An arginine on a target helix sits in the middle of this site, where both chains of the starting antibody Fv meet it. The target is bacterial 6-carboxy-5,6,7,8-tetrahydropterin synthase. All structures here are computed, so every effect on binding is a prediction rather than a measurement.

Target sequence: MFRVVQEISFCYGHRLLNYTGKCQHLHGHNARALVTLEAESLDDRGMVIDFGDIKRSLQTWIDEQIDHRMLLCRDDPALPVLKDLGEPVFEMDSNPTAENIARLIFEEAERRGLPVVEVVLWETPRSSATYRRRP

Starting binder: VH: EVQLQQSGPELVKPGASVKVSCKASGYTFTNNNIYWVKQSHGKSLEWIGYIAPNRGSASYNQKFKGKATLTVDKSSSTAFMHLNSLTSEDSAVYYCARELSPIVLAFAYWGQGTSVTVSS VL: DIVLTQSPASLAVSLGQRATISCKASQSVTAGKSKYLNWYQQKPGQPPKLLIYAASNLASAIPARFSGSGSGTDFTLNIHPVQEEDAATYYCQQSYQLPDTFGGGTKLEIK

Computed backbone of the complex, before any changes:
Amino acid sequence: MFRVVQEISFCYGHRLLNYTGKCQHLHGHNARALVTLEAESLDDRGMVIDFGDIKRSLQTWIDEQIDHRMLLCRDDPALPVLKDLGEPVFEMDSNPTAENIARLIFEEAERRGLPVVEVVLWETPRSSATYRRRP
Amino acid sequence: EVQLQQSGPELVKPGASVKVSCKASGYTFTNNNIYWVKQSHGKSLEWIGYIAPNRGSASYNQKFKGKATLTVDKSSSTAFMHLNSLTSEDSAVYYCARELSPIVLAFAYWGQGTSVTVSS
Amino acid sequence: DIVLTQSPASLAVSLGQRATISCKASQSVTAGKSKYLNWYQQKPGQPPKLLIYAASNLASAIPARFSGSGSGTDFTLNIHPVQEEDAATYYCQQSYQLPDTFGGGTKLEIK
């Protein structure tokens, strides 16, 4: 079993619906996603995957769709207001918690053919959420 | 060259289960995900989910969680969709599909479809 | 989920004329230069066939009379000149965000 971890940094804004406390208000994070890939065997270059391939595929998606974006639940009443201002948003079917963002990144990596086993999202330097799926 | 060959039509009673197969050929089976799509008569297409063959890891449209279970057999290059607790609303043609490439994410390759008819 | 609304639901076009099919998304399905909107043709008894990927790129072996355009939330499939074999149902599909979703379809008939 071979394993590699790739870190991808980005920032986002968000808020959580139906929550009390500071997260109910729009705010932002400098986040780090730790993407873990595994394989039973190496490719013809001796790698689980070329780190450049990870950067191009998943990094491009992060850069284009969630980096510097407001991540909001689709039912958030702030959506039309922010869209009217011309602000870039990313709409989610669920609250944009660190857990759900980690899952979003995991599933996007997986559908792009990456052998992802886990995503850890550090939302702050001391707070993270993990999404993993075992077969 | 790339081919997805599905199992034949199924006629079943309410409450039963079915297992639809999708045999892949013409490429390395573990290099691409297999997607499943439902088409009810006279209706549009609904995305059910996908399975990543290398790890057997599946992801589902929430609408189909609990209804569909996706598996693979790597040794036979075959993907399977198991539908449980069938009702008349599950009567449809079910397709397996593969994307053109992981970057493009468009369904270029389709199985011929498997008709599932649920009748009392 | 991203809702795709196609219009018209059906249309009849004379041989040799132009057919124009619209797909509107409930949110943008573009990011940067990437456009996550695909078009399929489906004839009765057959699986869908990929026509256009990434809004405007012809799939392999698709005739140049098919073209796609658009960005953001608004996309268009054009067929010109329309031929007999183009009688089919056409679907748009987005791959911007899971779950992938399809439009309701547009049935094209030849007068």

Numbering runs sequentially along each chain. Binder residues are marked heavy or light, and all others belong to the target. Each variant is built on and compared with the current lead, initially the starting binder.

Heavy Tyr50Glu/Ala58Glu/Pro102Val replaces a CDR-H2 tyrosine touching target Glu107, Glu110 and the central Arg111, an alanine whose backbone hydrogen-bonds to Arg133, and a CDR-H3 proline resting on Arg112. The predicted grip is greatly loosened, and no reliable bound arrangement emerges. New acids near Glu107 and Glu110 may be repelled, though the three effects cannot be separated.

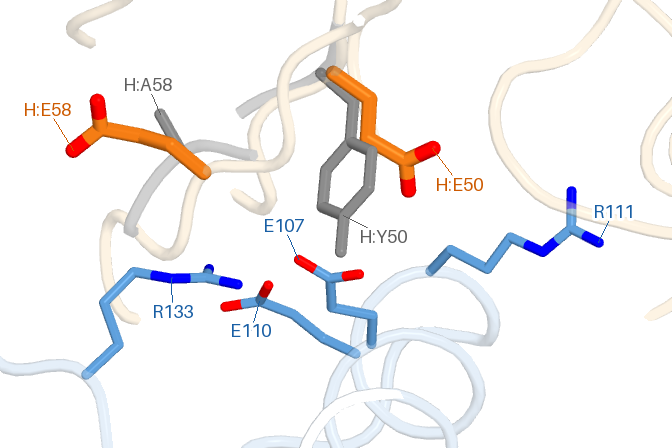
Heavy Tyr50Glu/Ala58Glu overlaid on the lead's pose near Glu107, Glu110, Arg111 and Arg133, with old side chains gray, new ones orange and target residues blue. In every panel, a dashed line is a polar contact in that particular model; a bond that most other predictions lack is treated as absent in the text.

Heavy Gly56Leu/light Tyr36Asp changes a glycine grazing Pro135 and a CDR-L1 tyrosine brushing Glu64, Gln65 and Arg112. Introduced into the current lead, the pair produces a large loss in predicted binding. The binder's placement becomes uncertain, perhaps because the loop needs glycine's flexibility or Glu64 repels the aspartate.

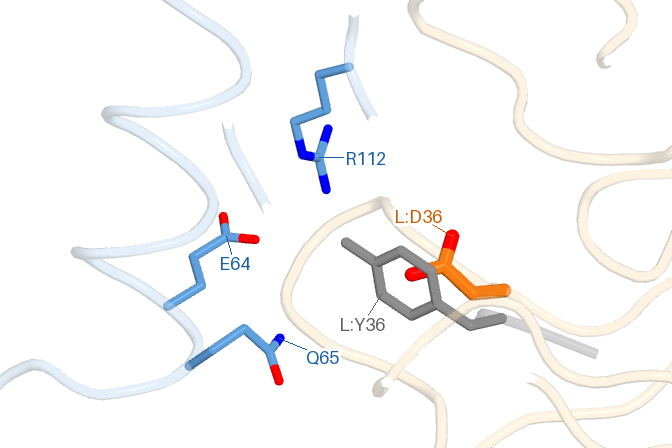
Light Tyr36Asp beside target Glu64, Gln65 and Arg112.

Heavy Arg55Lys/Ser59Asp alters CDR-H2, where the arginine lies against Val117 and Pro135 and hydrogen-bonds to the Arg133 backbone, while the serine bonds to Glu107. In this variant, modelled binding is far weaker than in the current lead, with no dependable pose. Lysine offers fewer hydrogen bonds than arginine, and the aspartate probably faces a like charge.

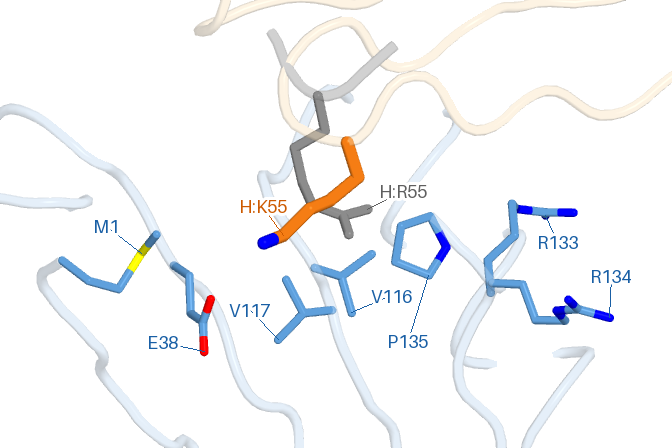
Heavy Arg55Lys with target residues including Val117, Arg133 and Pro135.

Heavy Asn54Ile/Ser57Ile comes with light Ser95Glu. The asparagine has no steady partner, the heavy serine hydrogen-bonds to Glu110 and Arg133, and the light serine's backbone bonds to Arg111. The computed hold is much loosened. With no trustworthy pose, contacts cannot identify the cause.

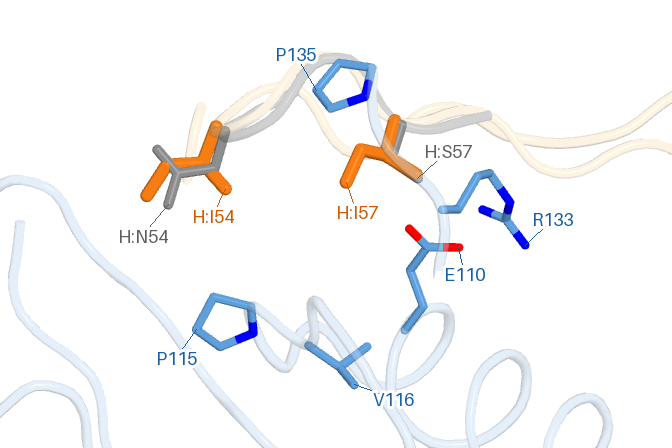
Heavy Asn54Ile/Ser57Ile overlaid on the lead's pose near target Glu110, Pro115 and Arg133.

Heavy Glu99Leu/light Ser34Lys replaces a CDR-H3 glutamate lacking steady contacts and a CDR-L1 serine hydrogen-bonded to Glu64. It produces a gain in predicted binding and becomes the current lead. The leucine settles against Arg112, while the lysine only leans on Glu64. Heavy Pro102 adds a backbone hydrogen bond to Arg112 and contact with Leu114, and heavy Ile103 reaches Arg56, although CDR-H2 loses two bonds to Arg133. Closer seating of CDR-H3 is the likely benefit.

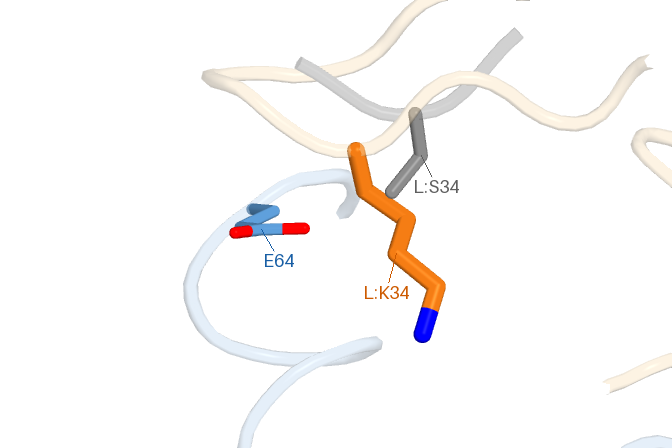
Light Ser34Lys beside target Glu64.

Heavy Ser57Trp/light Gln97Glu changes a serine bonded to Glu110 and a CDR-L3 glutamine that now only skims Arg74 and Arg111. Modelled binding is stronger, and both substitutions are carried forward. The tryptophan covers Phe106, Val117 and Arg133, and the glutamate forms a salt bridge with Arg74. Heavy Ala58 regains its bond to Arg133, while heavy Arg55 leaves Val117 and Pro135. Nonpolar burial, charge pairing or both could explain the gain.

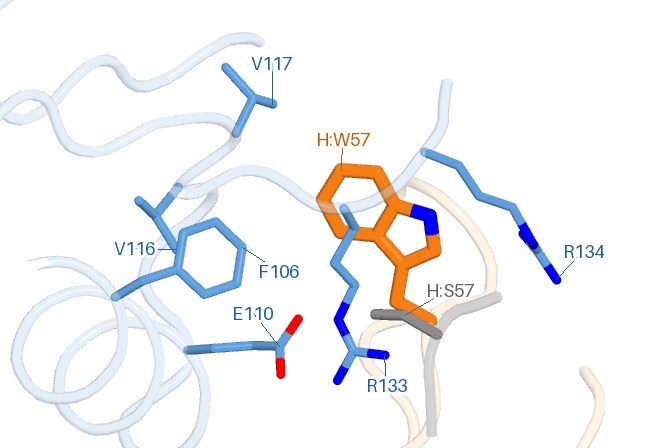
Heavy Ser57Trp among target Phe106, Glu110, Val117 and Arg133.

Heavy Asn54Arg/Ile103Glu is combined with the reversion light Lys34Ser. In the current lead, the asparagine bonds to the Glu38 backbone, the isoleucine touches Arg56 and the lysine touches Glu64. The predicted grip is tightened, and this variant takes over as the current lead.

Heavy Arg54 lies along Ala39 and Pro115. Heavy Glu103 touches Ser57 and forms a salt bridge with Arg56, which may outweigh its closeness to Asp53. Light Ser34 again hydrogen-bonds to Glu64, now joined by the light Lys33 backbone. Any of these regions could supply the benefit.

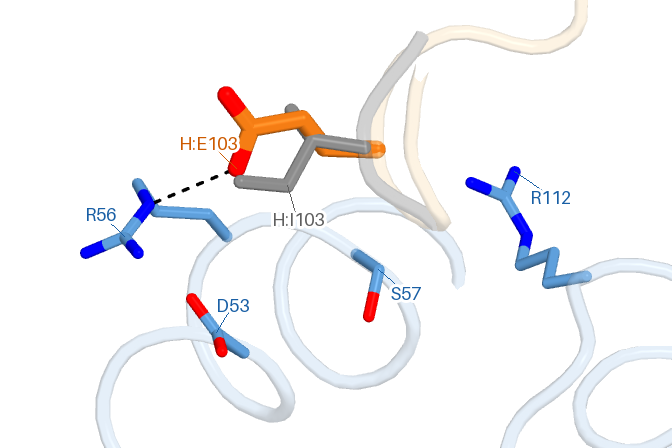
Heavy Ile103Glu with target Asp53, Arg56, Ser57 and Arg112.

Heavy Pro102Ile/Leu105Phe with light Gly32Gln enlarges two CDR-H3 residues lying on Arg112 and a glycine at the edge of Glu64. The set produces a large loss in computed binding. The isoleucine meets Asp53 instead of Leu114, the phenylalanine spans Glu108, Arg111 and Arg112, and the glutamine touches Glu64. Contacts with Ala39 and Ser57 vanish, as does the light Lys33 bond, suggesting that the extra bulk shifts the fit.

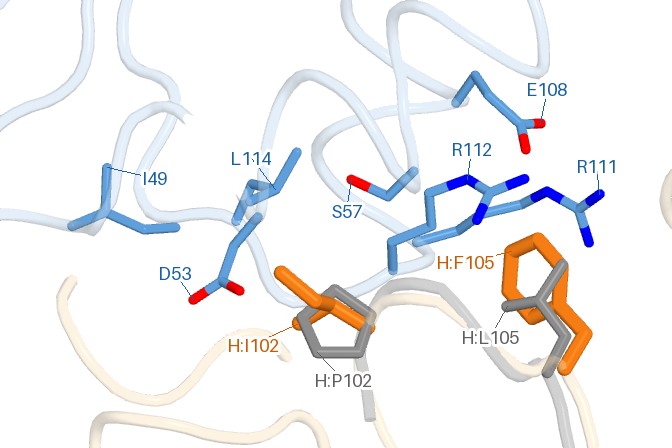
Heavy Pro102Ile/Leu105Phe among target Asp53, Glu108, Arg111, Arg112 and Leu114.

Heavy Tyr50Lys/light Gly32His replaces the tyrosine that bonds to Glu110 and covers it and Arg111, along with the glycine near Glu64. Binding is expected to be far weaker than in the current lead. The lysine gains a salt bridge with Glu110 and the histidine touches Glu64, but heavy Ala58 and light Lys33 lose their backbone bonds. A charge pair may be a poor substitute for the ring, or the light loop may need its glycine.

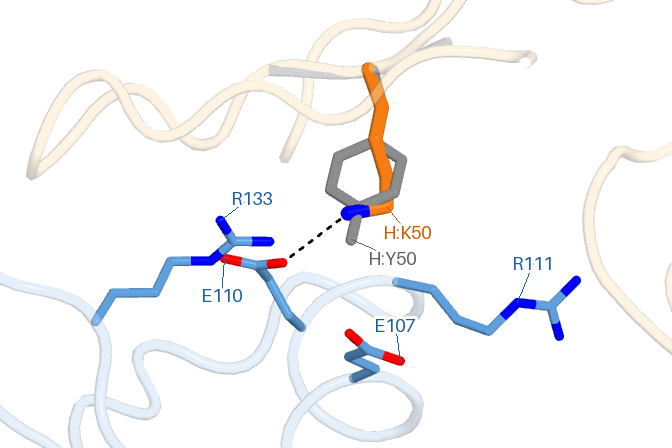
Heavy Tyr50Lys facing target Glu107, Glu110, Arg111 and Arg133.

Heavy Tyr35Glu/Leu105His with light Ala31Tyr alters a CDR-H1 tyrosine bonded to the Arg111 backbone, the leucine on Arg112, and an alanine against Glu64 and Gln65. The modelled hold is sharply loosened. The glutamate scarcely reaches Arg111, the histidine turns to bond with Arg111, and the new tyrosine keeps the alanine's partners. Losing the heavy Tyr35 and light Lys33 hydrogen bonds plausibly contributes.

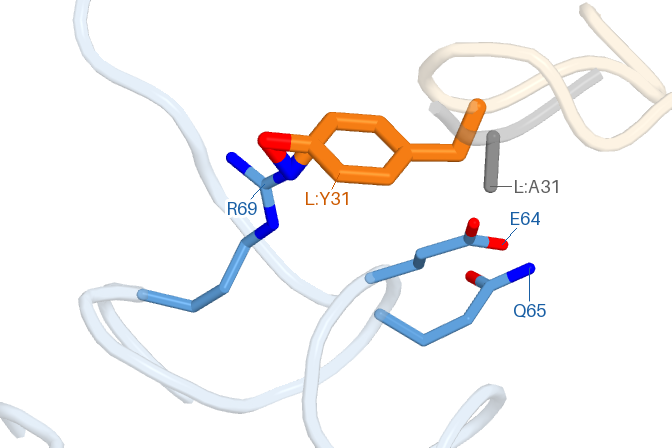
Light Ala31Tyr beside target Glu64, Gln65 and Arg69.

Light Tyr36Arg/Asp100Ser changes a tyrosine in faint contact with Trp61, Glu64, Gln65 and Arg112, and the CDR-L3 aspartate salt-bridged to Arg111. It produces a large predicted loss in binding and leaves the pose unresolved. Removing an acid and adding a base probably suits these two target arginines poorly.

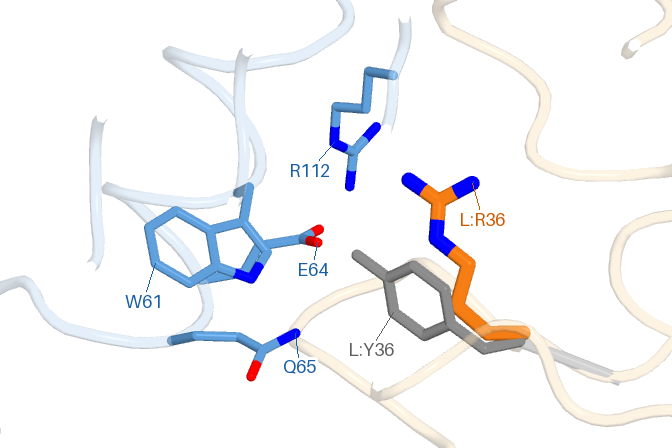
Light Tyr36Arg overlaid on the lead's pose near target Trp61, Glu64, Gln65 and Arg112.

Heavy Trp57Gly/light Glu97Arg removes the ring covering Phe106, Val117 and Arg133 and reverses the charge paired with Arg74. Computed binding is about as strong as in the current lead, which is retained. The glycine makes little contact, but the new arginine bonds to Gln65 and rests on Phe90. Heavy Arg55 returns to Val117, and light Tyr36 replaces light Tyr96 in bonding to Gln65. These rearrangements may offset the losses.

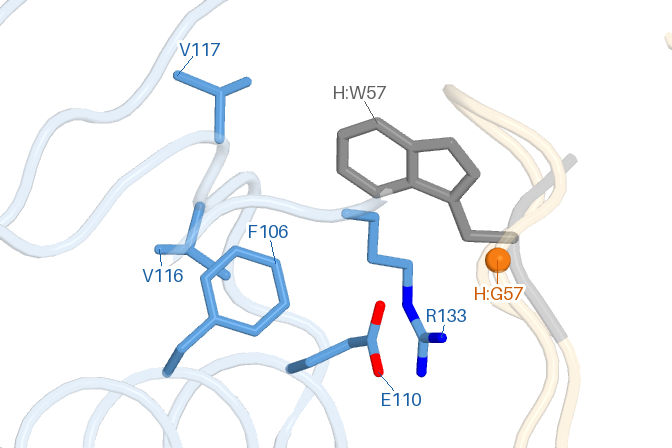
Heavy Trp57Gly with target Phe106, Glu110, Val117 and Arg133.

Heavy Arg54Glu/light Asp100Arg reverses two charges, one lying on Ala39 and Pro115 and the other paired with Arg111. The predicted grip is greatly loosened, with no credible placement of the binder. Repulsion is plausible at both spots, since arginine would face Arg111 and glutamate would approach Glu38 and Glu40.

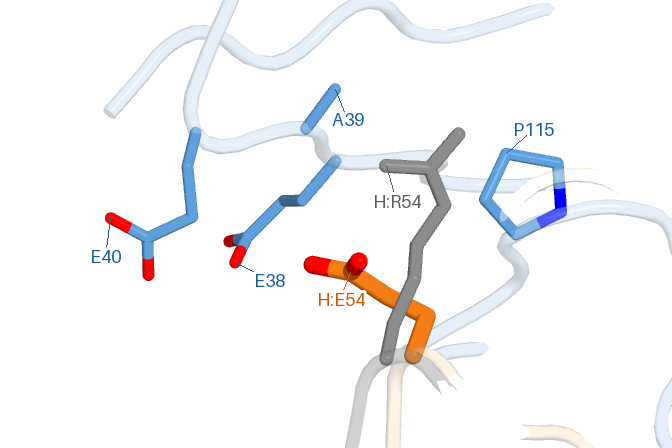
Heavy Arg54Glu overlaid on the lead's pose near target Glu38, Ala39, Glu40 and Pro115.

Heavy Tyr35Pro/light Ser34Asn replaces hydrogen-bond partners of the Arg111 backbone and Glu64, respectively. The pair produces a large loss in modelled binding. The asparagine keeps the Glu64 bond and light Tyr36 gains one to Arg112, but the proline has no lasting contact and the light Lys33 bond disappears. Proline cannot match tyrosine's reach and may also distort the backbone.

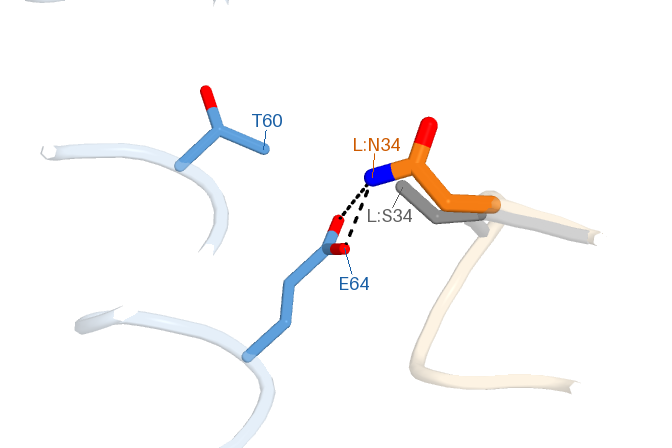
Light Ser34Asn beside target Thr60 and Glu64.

Heavy Ser59Ala/Leu105Tyr changes a serine now just grazing Arg133 and the leucine on Arg112. Predicted binding is far weaker than in the current lead, and no clear pose is found. Crowding by the tyrosine is one possibility, since all three variants with a ring here fare badly, though each carries other substitutions.

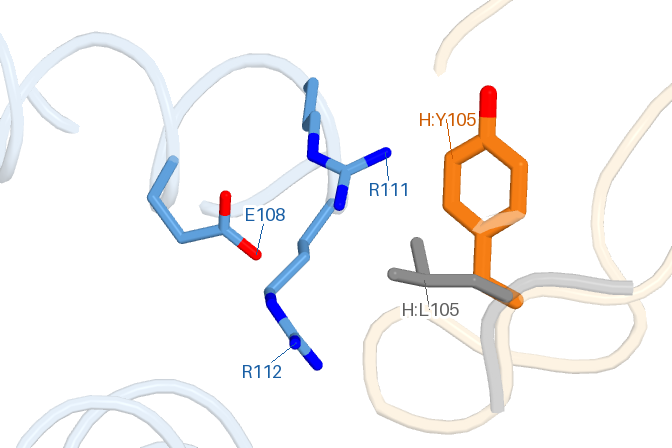
Heavy Leu105Tyr overlaid on the lead's pose near target Glu108, Arg111 and Arg112.

Heavy Asn33Thr accompanies light Tyr96Asp/Asp100Pro. The asparagine bonds to the Glu110 backbone, the tyrosine engages Gln65 and, through its backbone, Arg111, and the aspartate pairs with Arg111. The computed hold is much loosened, and the bound geometry is uncertain. Dismantling the polar network around Arg111 is a likely cause.

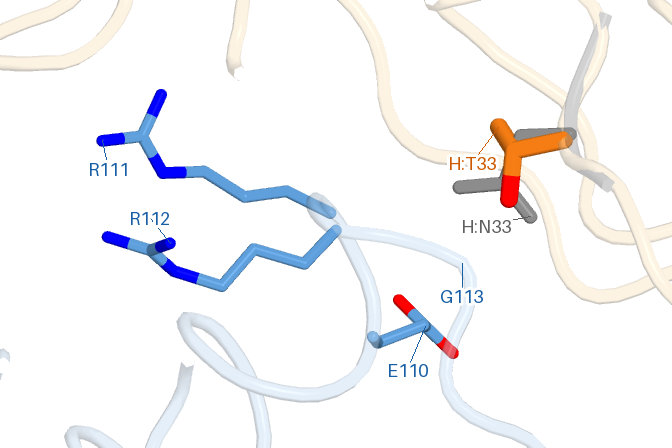
Heavy Asn33Thr overlaid on the lead's pose near target Glu110, Arg111, Arg112 and Gly113.

The best design overall carries heavy Asn54Arg/Ser57Trp/Glu99Leu/Ile103Glu and light Gln97Glu. It is predicted to bind far better than the starting binder, with a confidently modelled interface.

Final binder: VH: EVQLQQSGPELVKPGASVKVSCKASGYTFTNNNIYWVKQSHGKSLEWIGYIAPRRGWASYNQKFKGKATLTVDKSSSTAFMHLNSLTSEDSAVYYCARLLSPEVLAFAYWGQGTSVTVSS VL: DIVLTQSPASLAVSLGQRATISCKASQSVTAGKSKYLNWYQQKPGQPPKLLIYAASNLASAIPARFSGSGSGTDFTLNIHPVQEEDAATYYCQQSYELPDTFGGGTKLEIK

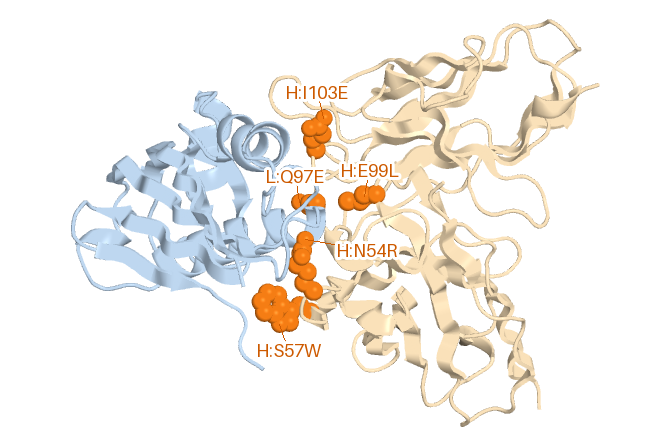
The final complex, with the target pale blue, the binder pale orange and side chains that differ from the start as orange spheres.

The predictions favor a binder that surrounds target Glu110, Arg111 and Arg112, although no substitution is tested alone. That means an acid at light 100, hydrogen-bonding tyrosines at heavy 35 and 50, asparagine at heavy 33, and modest nonpolar side chains at heavy 99, 102 and 105. Around this core, they favor arginine at heavy 54, an acid at heavy 103 for Arg56, and small residues at light 31, 32 and 34 beside Glu64. Heavy Trp57 with light Glu97 fits well, but glycine with arginine is predicted to serve about equally.

The predictions disfavor new acids in CDR-H2, rings at heavy 105, removal of the Arg111 salt bridge, and added side-chain contacts that come at the cost of backbone hydrogen bonds.